# Mutating an antibody Fv against a MoaD/ThiS family protein

The target, a MoaD/ThiS family protein from a Thermotogota bacterium: MKVRFGGSVRNLLGVKELVVTSTSLNDIFREISDKISKEVQLELDYEEESTYLVIHNNGKVLKSWVVALYNGDSILASGQTNFSQDGELSILIPVGGG

The starting Fv: VH: EVQLVESGGGLVKPGGSLKLSCTASGFTFSKFHMSWVRQTPEKRLEWVAFINKDGSEKYYPDTVKGRFTISRDNAENTLYLQMSSLKSEDTAIYYCARTADGTFKYWGLGTTLTVSS VL: DIQMTQSPSSLSASLGGRVTITCKASQDIHNLGAWYQHKPGKGPRLLIHYITQRLPGIPSRFSGSGSGRDYSFSISNLEPEDVATYYCLQFYIGYSFGAGTKLELK

In silico complex, binder last:
């Protein structure tokens, strides 16, 4: 499964895309964390209707508002947390202008 | 019941300043990103400002950047828009909006700004 | 900035009919798009976000499609309550609305 990072997410993580073999959301981000040597998590907050990318680096925590799309569909809106291996997950920063 | 109530609109001469307020109730204000969106007399909708839930990130379109400042007081459940160097093009109904999942899901009824000589 | 070119500017259609509204983005918006309904004296109503995903309570006669730069919104089985102005929105880089489409019934 391909995971793409758009916009300034690429700068935060140091990569623009990865290929992962995991299919559950938690296992995908565990595999991403291992590959980039940074602890990275995706937090879906259904009450706040918001998704956050959480990055732990040297005891510091950065929490960025993002959207996560599986094959173009918001996973927050669909509630989907398990994916096919030949799909694509995109992590984008909405709104951020330059 | 989410409620957003805008106030502070009025008639201002070109070059003038005005501060809009939006009082929020029915939800935990500090958990949500907020925006200002306006409707022009031509019925165009235009985004004006965005602020994230803790106020640390703010975004503006080029049309208002440098003239408008969004802010929030999470203790008072209030969103603000400070406007300066007002132009006739700023004449609009200004809506307070709760941003959810990237878009504007809840809106107030608006407050009207008229910029005229 | 991303420009959203919405067409047509106005439509007149019969009760029970079907209409389609289009938006073309000046660049790829990566499915970060939405459709709004706006009636006078009210705030706009979000109908569809992420191009195709209807909000809870939105009838299935409202639909959205498209990808990349080209997006469409359709209303089937038109009802009197559908008289409104409709707007597309992109939220990939800032927010940009289309100019709107005023829908009237014949």
């Amino acid at each position: 499964m391909k995971v793409r990072f758009g916009g300034s997410v690429r700068n935060l993580l140091g990569v623009k895309e990865l290929v992962v073999t995991s299919t559950s959301l938690n296992d995908i981000f565990r595999e991403i964390s291992d590959k980039i040597s940074k602890e990275v998590q995706l937090e879906l907050d259904y009450e706040e209707e918001s998704t956050y990318l959480v990055i732990h680096n040297n005891g510091k925590v950065l929490k960025s508002w993002v959207v996560a799309l599986y094959n173009g569909d918001s996973i927050l809106a669909s509630g989907q947390t398990n994916f096919s291996q030949d799909g694509e997950l995109s992590i984008l920063i909405p709104v951020g202008g330059g | 019941e989410v409620q957003l109530v805008e106030s502070g609109g009025g008639l201002v001469k070109p070059g003038g300043s005005l501060k809009l307020s939006c009082t929020a109730s029915g939800f935990t204000f500090s958990k949500f990103h907020m925006s200002w969106v306006r409707q022009t007399p031509e019925k165009r909708l235009e985004w004006v400002a965005f602020i994230n839930k803790d106020g640390s990130e703010k975004y503006y379109p080029d049309t208002v950047k440098g003239r408008f400042t969004i802010s929030r007081d999470n203790a008072e459940n209030t969103l603000y828009l400070q406007m300066s160097s007002l132009k006739s093009e700023d004449t609009a109904i200004y809506y307070c909006a709760r941003t959810a999942d990237g878009t504007f899901k809840y809106w107030g009824l608006g407050t009207t700004l008229t910029v005229s000589s | 900035d991303i420009q959203m070119t919405q067409s047509p500017s106005s439509l007149s259609a019969s009760l029970g009919g079907r209409v389609t509204i289009t938006c073309k983005a000046s660049q790829d918006i990566h499915n970060l798009g939405a459709w709004y309904q706006h009636k006078p004296g009210k705030g706009p109503r979000l109908l569809i976000h992420y191009i195709t995903q209807r909000l809870p309570g939105i009838p299935s006669r409202f639909s959205g499609s498209g990808s990349g730069r080209d997006y469409s919104f359709s209303i089937s089985n038109l009802e009197p309550e559908d008289v409104a102005t409709y707007y597309c929105l992109q939220f990939y880089i800032g927010y940009s609305f289309g100019a709107g489409t005023k829908l009237e019934l014949k």

Numbering is sequential along each chain. Binder residues carry VH or VL, and all others are the target's. VH faces the acidic stretch around E48 and E49 and the aromatic Y52 and W65. VL covers V67, L69, the G72–S74 loop and the C-terminal tail around V95.

All structures and binding effects here come from computation, not measurement. Each candidate is compared with the reference, the best design so far.

## VL H30F/F91L

Checked in silico, VL H30F/F91L looks like a large downgrade. VL F30 only grazes L69, much as the histidine did. VL L91 loses the backbone hydrogen bond to V95, as does VL G94, suggesting that CDR-L3 slips along the tail.

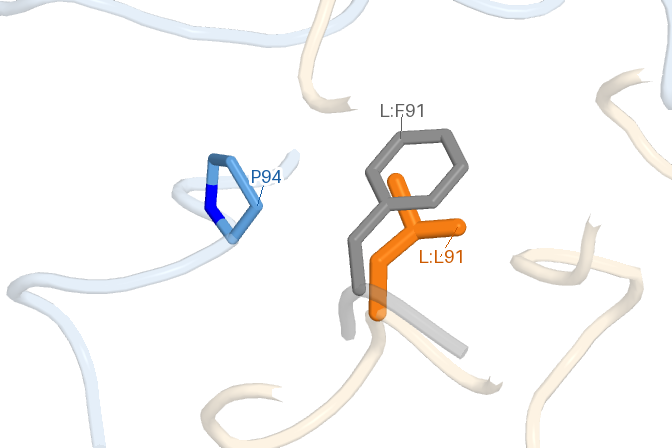
VL F91L near P94, with the old side chain gray, the new one orange and target residues blue. Here and below, any dashes link polar atoms that lie close in one sampled model; the discussion ignores those that don't recur across predictions.

## VH H33W

VH H33W loosens the predicted hold. Tryptophan lies against W65 as histidine did, but VL F91 and VL G94 lose their backbone bonds to V95. The larger ring may shift the whole Fv.

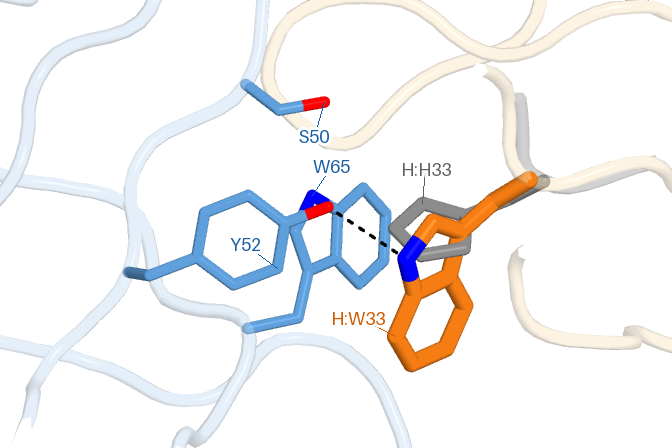
VH H33W with S50, Y52 and W65.

## VH Y59F/K105R

The VH Y59F/K105R candidate is predicted to bind about as tightly as the reference, which stays. VH F59 still rests on G96 without the hydroxyl, and VH R105 preserves the salt bridge to E49.

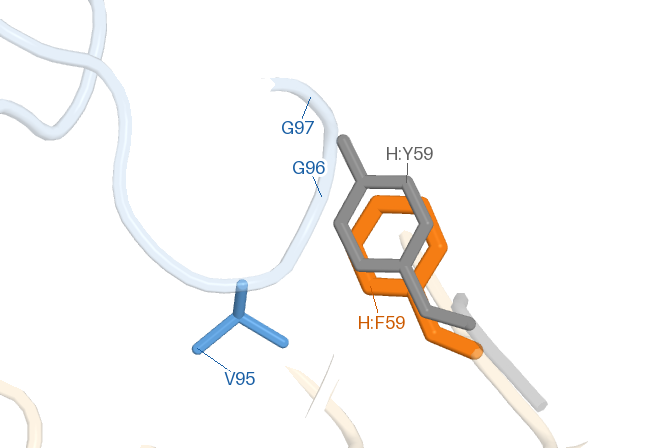
VH Y59F with V95, G96 and G97.

## VH A100L

The modelled interface of VH A100L is far worse. Leucine meets E49 as alanine did, but VL N31 and VL Q53 lose hydrogen bonds to the G72–S74 backbone. Extra bulk in CDR-H3 probably disturbs how the Fv sits.

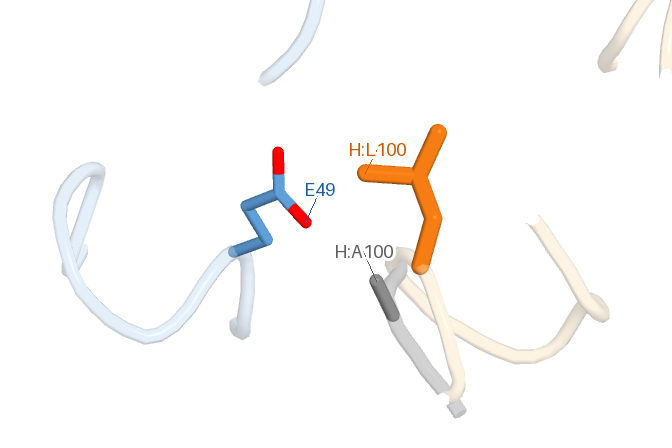
VH A100L beside E49.

## VH D101N

Think of VH D101N as a large predicted downgrade here. The backbone bond to E49 survives, but the residue now leans on E49 instead of L76. VL gains some tail contacts while losing others with G72, D73 and P94.

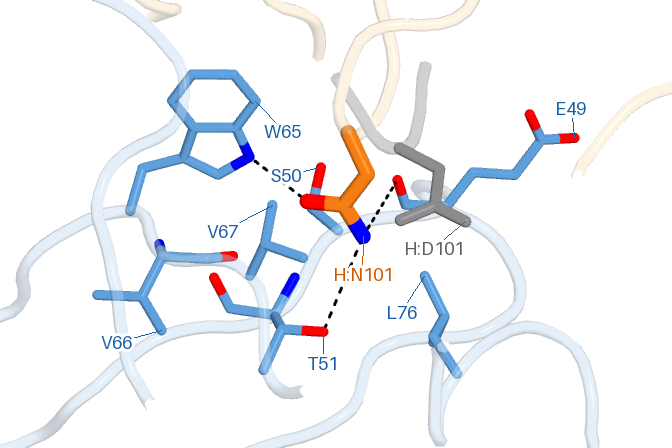
VH D101N among E49, W65, V67 and L76.

## VH K53P

In silico, VH K53P looks like a wash and is not kept. This CDR-H2 lysine forms a salt bridge with E48 and a hydrogen bond with Y52, whereas proline merely brushes Y52. Relief of repulsion from nearby K63 may offset the loss.

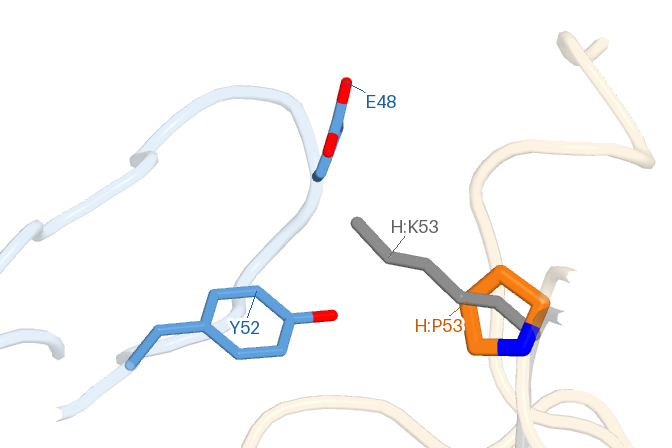
VH K53P with E48 and Y52.

## VH A100R/VL Y95E

VH A100R/VL Y95E leaves the predicted hold far looser. No reliable pose emerges, so contacts cannot explain why. Arginine may crowd the spot where alanine meets E49, and glutamate is a poor substitute for a ring against V95.

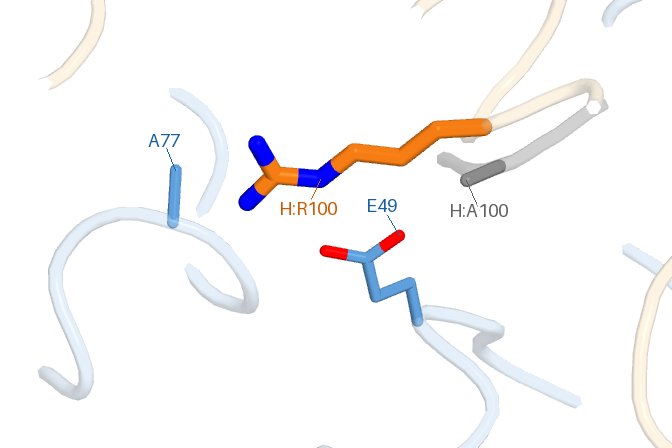
VH A100R with E49 and A77.

## VH A100G/VL H30Q

The VH A100G/VL H30Q candidate is predicted to bind more tightly and becomes the reference. Glycine eases away from E49, perhaps giving CDR-H3 room. In CDR-L1, where histidine only skimmed L69 and L92, glutamine settles against L92 and hydrogen-bonds to R4. Either mutation could be responsible.

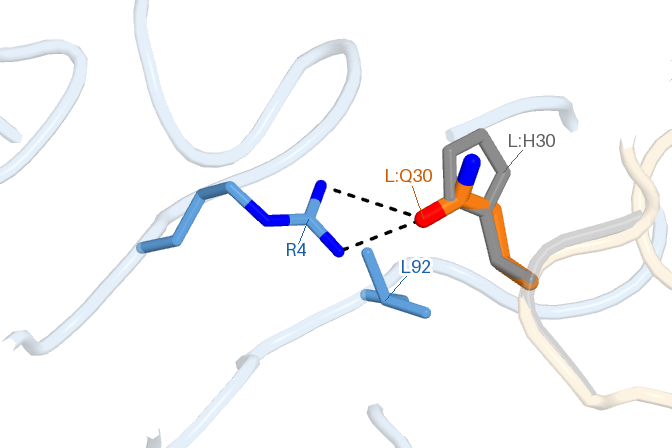
VL H30Q with R4 and L92.

## VH D101N on the VH A100G/VL H30Q background

The modelled interface of VH D101N is now better, and the mutation is kept. Asparagine retains the E49 backbone bond and the L76 contact, and adds a hydrogen bond to S74, while VL T52 gains one to D73. The neighbouring VH G100 plausibly lets the amide reach S74, though the background differs at VL position 30 too.

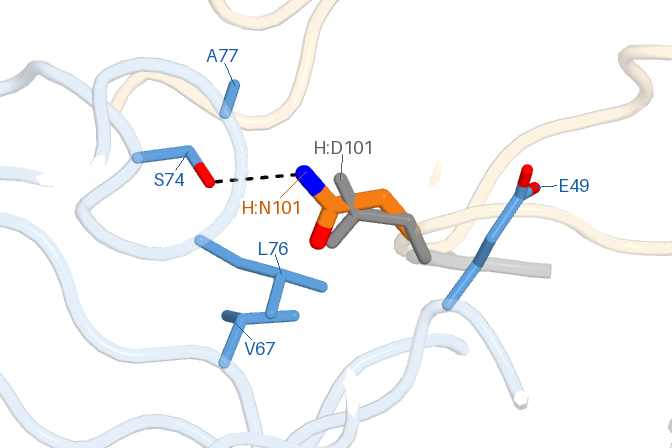
VH D101N among E49, S74 and L76.

## VH K31M/VL Y95E

Think of VH K31M/VL Y95E as a steep predicted downgrade. The model finds no dependable pose. The pair removes a positive charge beside E48 and the ring against V95. VL Y95E, shared with the earlier unresolved candidate, is suspect but never tested alone.

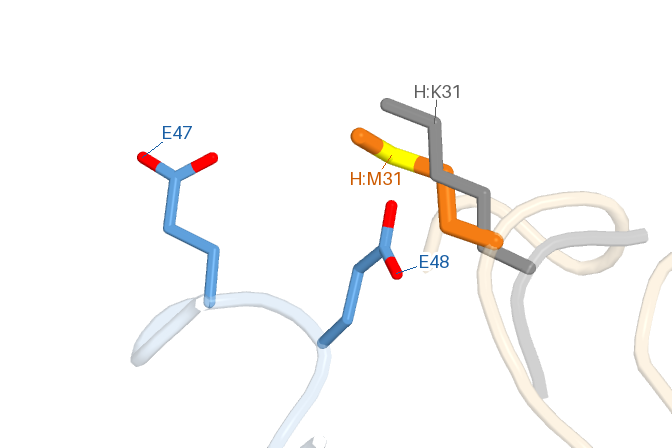
VH K31M with E47 and E48.

## VH F32I/VL G94S

Checked computationally, VH F32I/VL G94S looks like a downgrade. VH I32 still contacts E48, and VL S94 keeps the backbone bond to V95. VH Y59 comes away from G96, but the contacts explain little else.

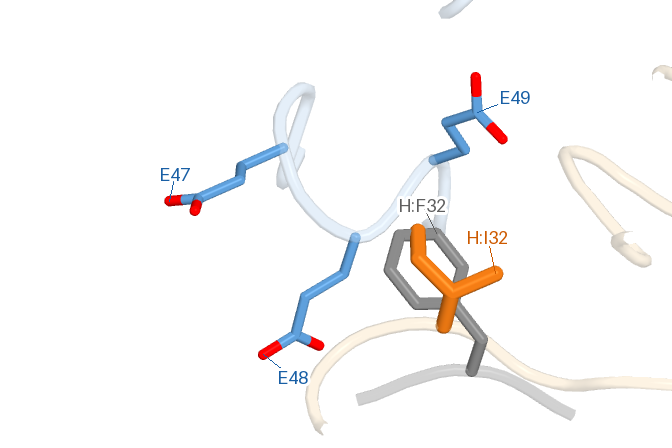
VH F32I with E47, E48 and E49.

## VH H33A/VL Q30D

VH H33A/VL Q30D greatly loosens the predicted hold. VL D30 turns the R4 hydrogen bond into a salt bridge, but VH A33 no longer reaches W65. Contacts with V67, G72 and S74 also go. The gap beside W65 may cost more than the charge pair returns.

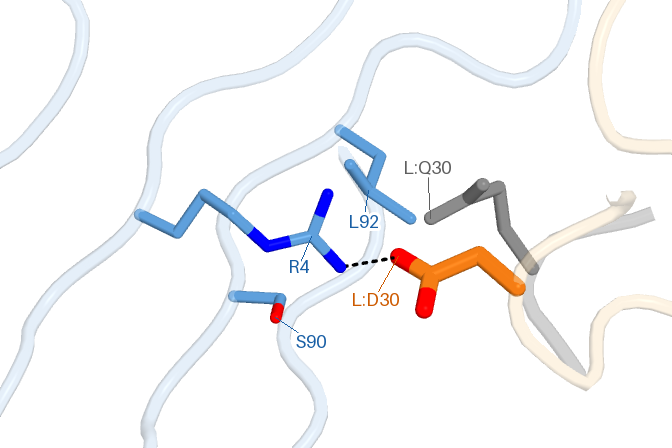
VL Q30D with R4, S90 and L92.

## VH H33R/VL Y92L

The VH H33R/VL Y92L candidate is expected to bind more tightly and becomes the reference. Arginine keeps the W65 contact, lies along Y52 and hydrogen-bonds to S50 and Y52. VL L92, like the tyrosine, makes backbone bonds to V95 and G97 and touches G98. The new contacts point to the arginine, though neither mutation is isolated.

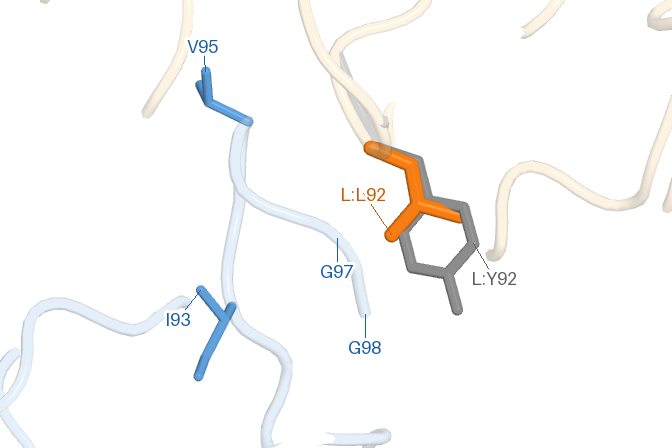
VL Y92L with I93, V95, G97 and G98.

## VH K105H

The modelled interface of VH K105H is about equal to the reference's, so lysine stays. Histidine replaces the E49 salt bridge with a hydrogen bond. That may suffice because VH R98 also pairs with E49.

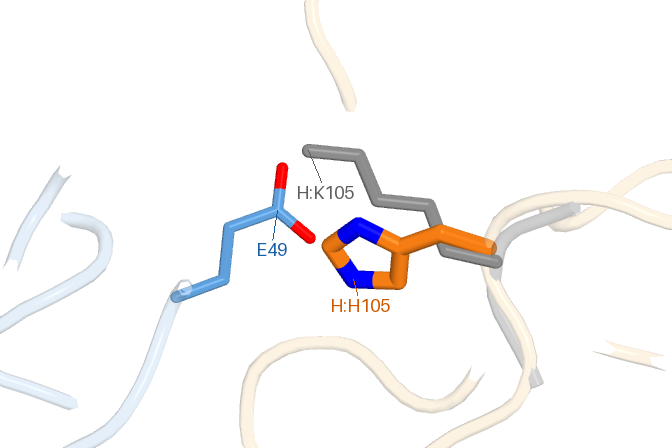
VH K105H beside E49.

## VL G94R/Y95D

Think of VL G94R/Y95D as a predicted downgrade. VL R94 keeps the backbone bond to V95, but VL D95 meets G97 instead of V95. The tail gains VH contacts, while VH R33 loses Y52 and VH F50 loses W65, apparently a poor exchange.

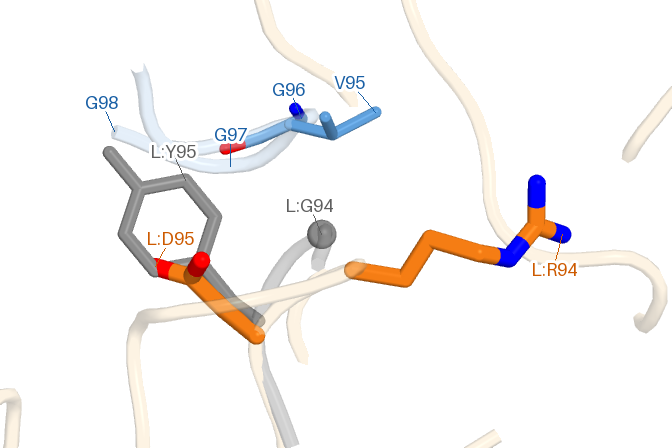
VL G94R/Y95D with V95, G96, G97 and G98.

## VH R98P/K105T

In silico, VH R98P/K105T looks like a large downgrade. Neither position now forms a salt bridge with E49: proline loses steady contact and threonine offers only a hydrogen bond. Contacts with W65, V67 and S74 also disappear, so proline may distort CDR-H3 as well.

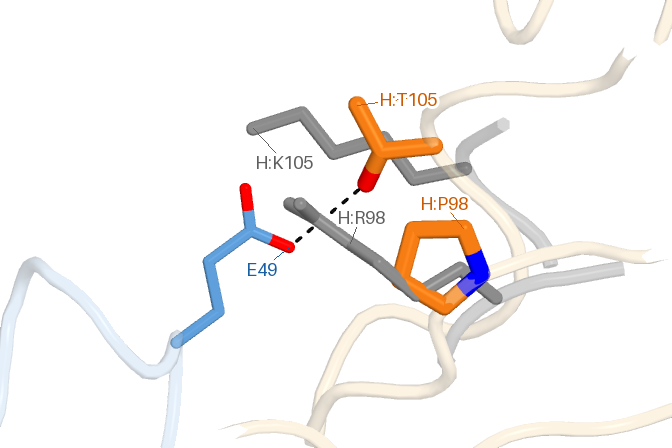
VH R98P/K105T beside E49.

## The final design

The best design carries VH H33R/A100G/D101N and VL H30Q/Y92L. It is predicted to bind far better than the start, with a confidently modelled interface.

Its sequence: VH: EVQLVESGGGLVKPGGSLKLSCTASGFTFSKFRMSWVRQTPEKRLEWVAFINKDGSEKYYPDTVKGRFTISRDNAENTLYLQMSSLKSEDTAIYYCARTGNGTFKYWGLGTTLTVSS VL: DIQMTQSPSSLSASLGGRVTITCKASQDIQNLGAWYQHKPGKGPRLLIHYITQRLPGIPSRFSGSGSGRDYSFSISNLEPEDVATYYCLQFLIGYSFGAGTKLELK

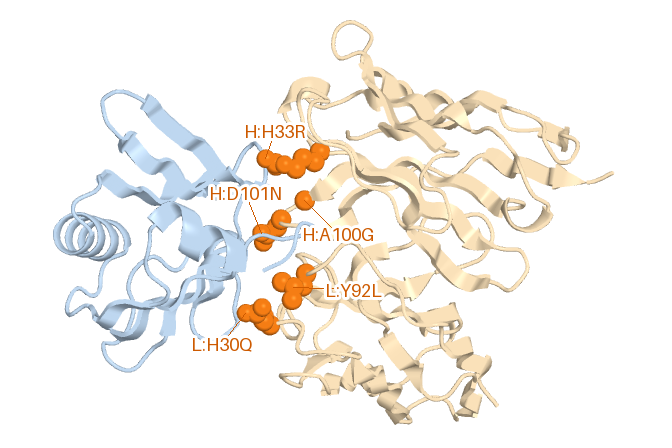
The whole final complex, target pale blue and binder pale orange, with side chains that differ from the start as orange spheres.

## What this target wants

The predictions favor positive charge facing E47–E49, supplied by VH K31, K53, R98 and K105. VH positions 53 and 105 each tolerate a neutral replacement, but changing VH 98 and 105 together fares badly. VH position 33 suits arginine, which reaches W65 while hydrogen-bonding to S50 and Y52; candidates with tryptophan or alanine do worse. VH position 100 should stay small, and asparagine at VH 101 is favored only on the VH G100/VL Q30 background.

On the VL side, the models favor glutamine at position 30 against L92, although its R4 bond is absent from the final model. VL L32 and Y50 cover the hydrophobic surface around V67, while VL N31, T52 and Q53 hydrogen-bond to G72–S74. CDR-L3 holds the tail largely through backbone bonds from VL F91, L92 and G94, with VL Y95 against V95. Avoid disturbing that pairing, and be wary of acids at VL position 95: every candidate carrying one is predicted to bind more weakly.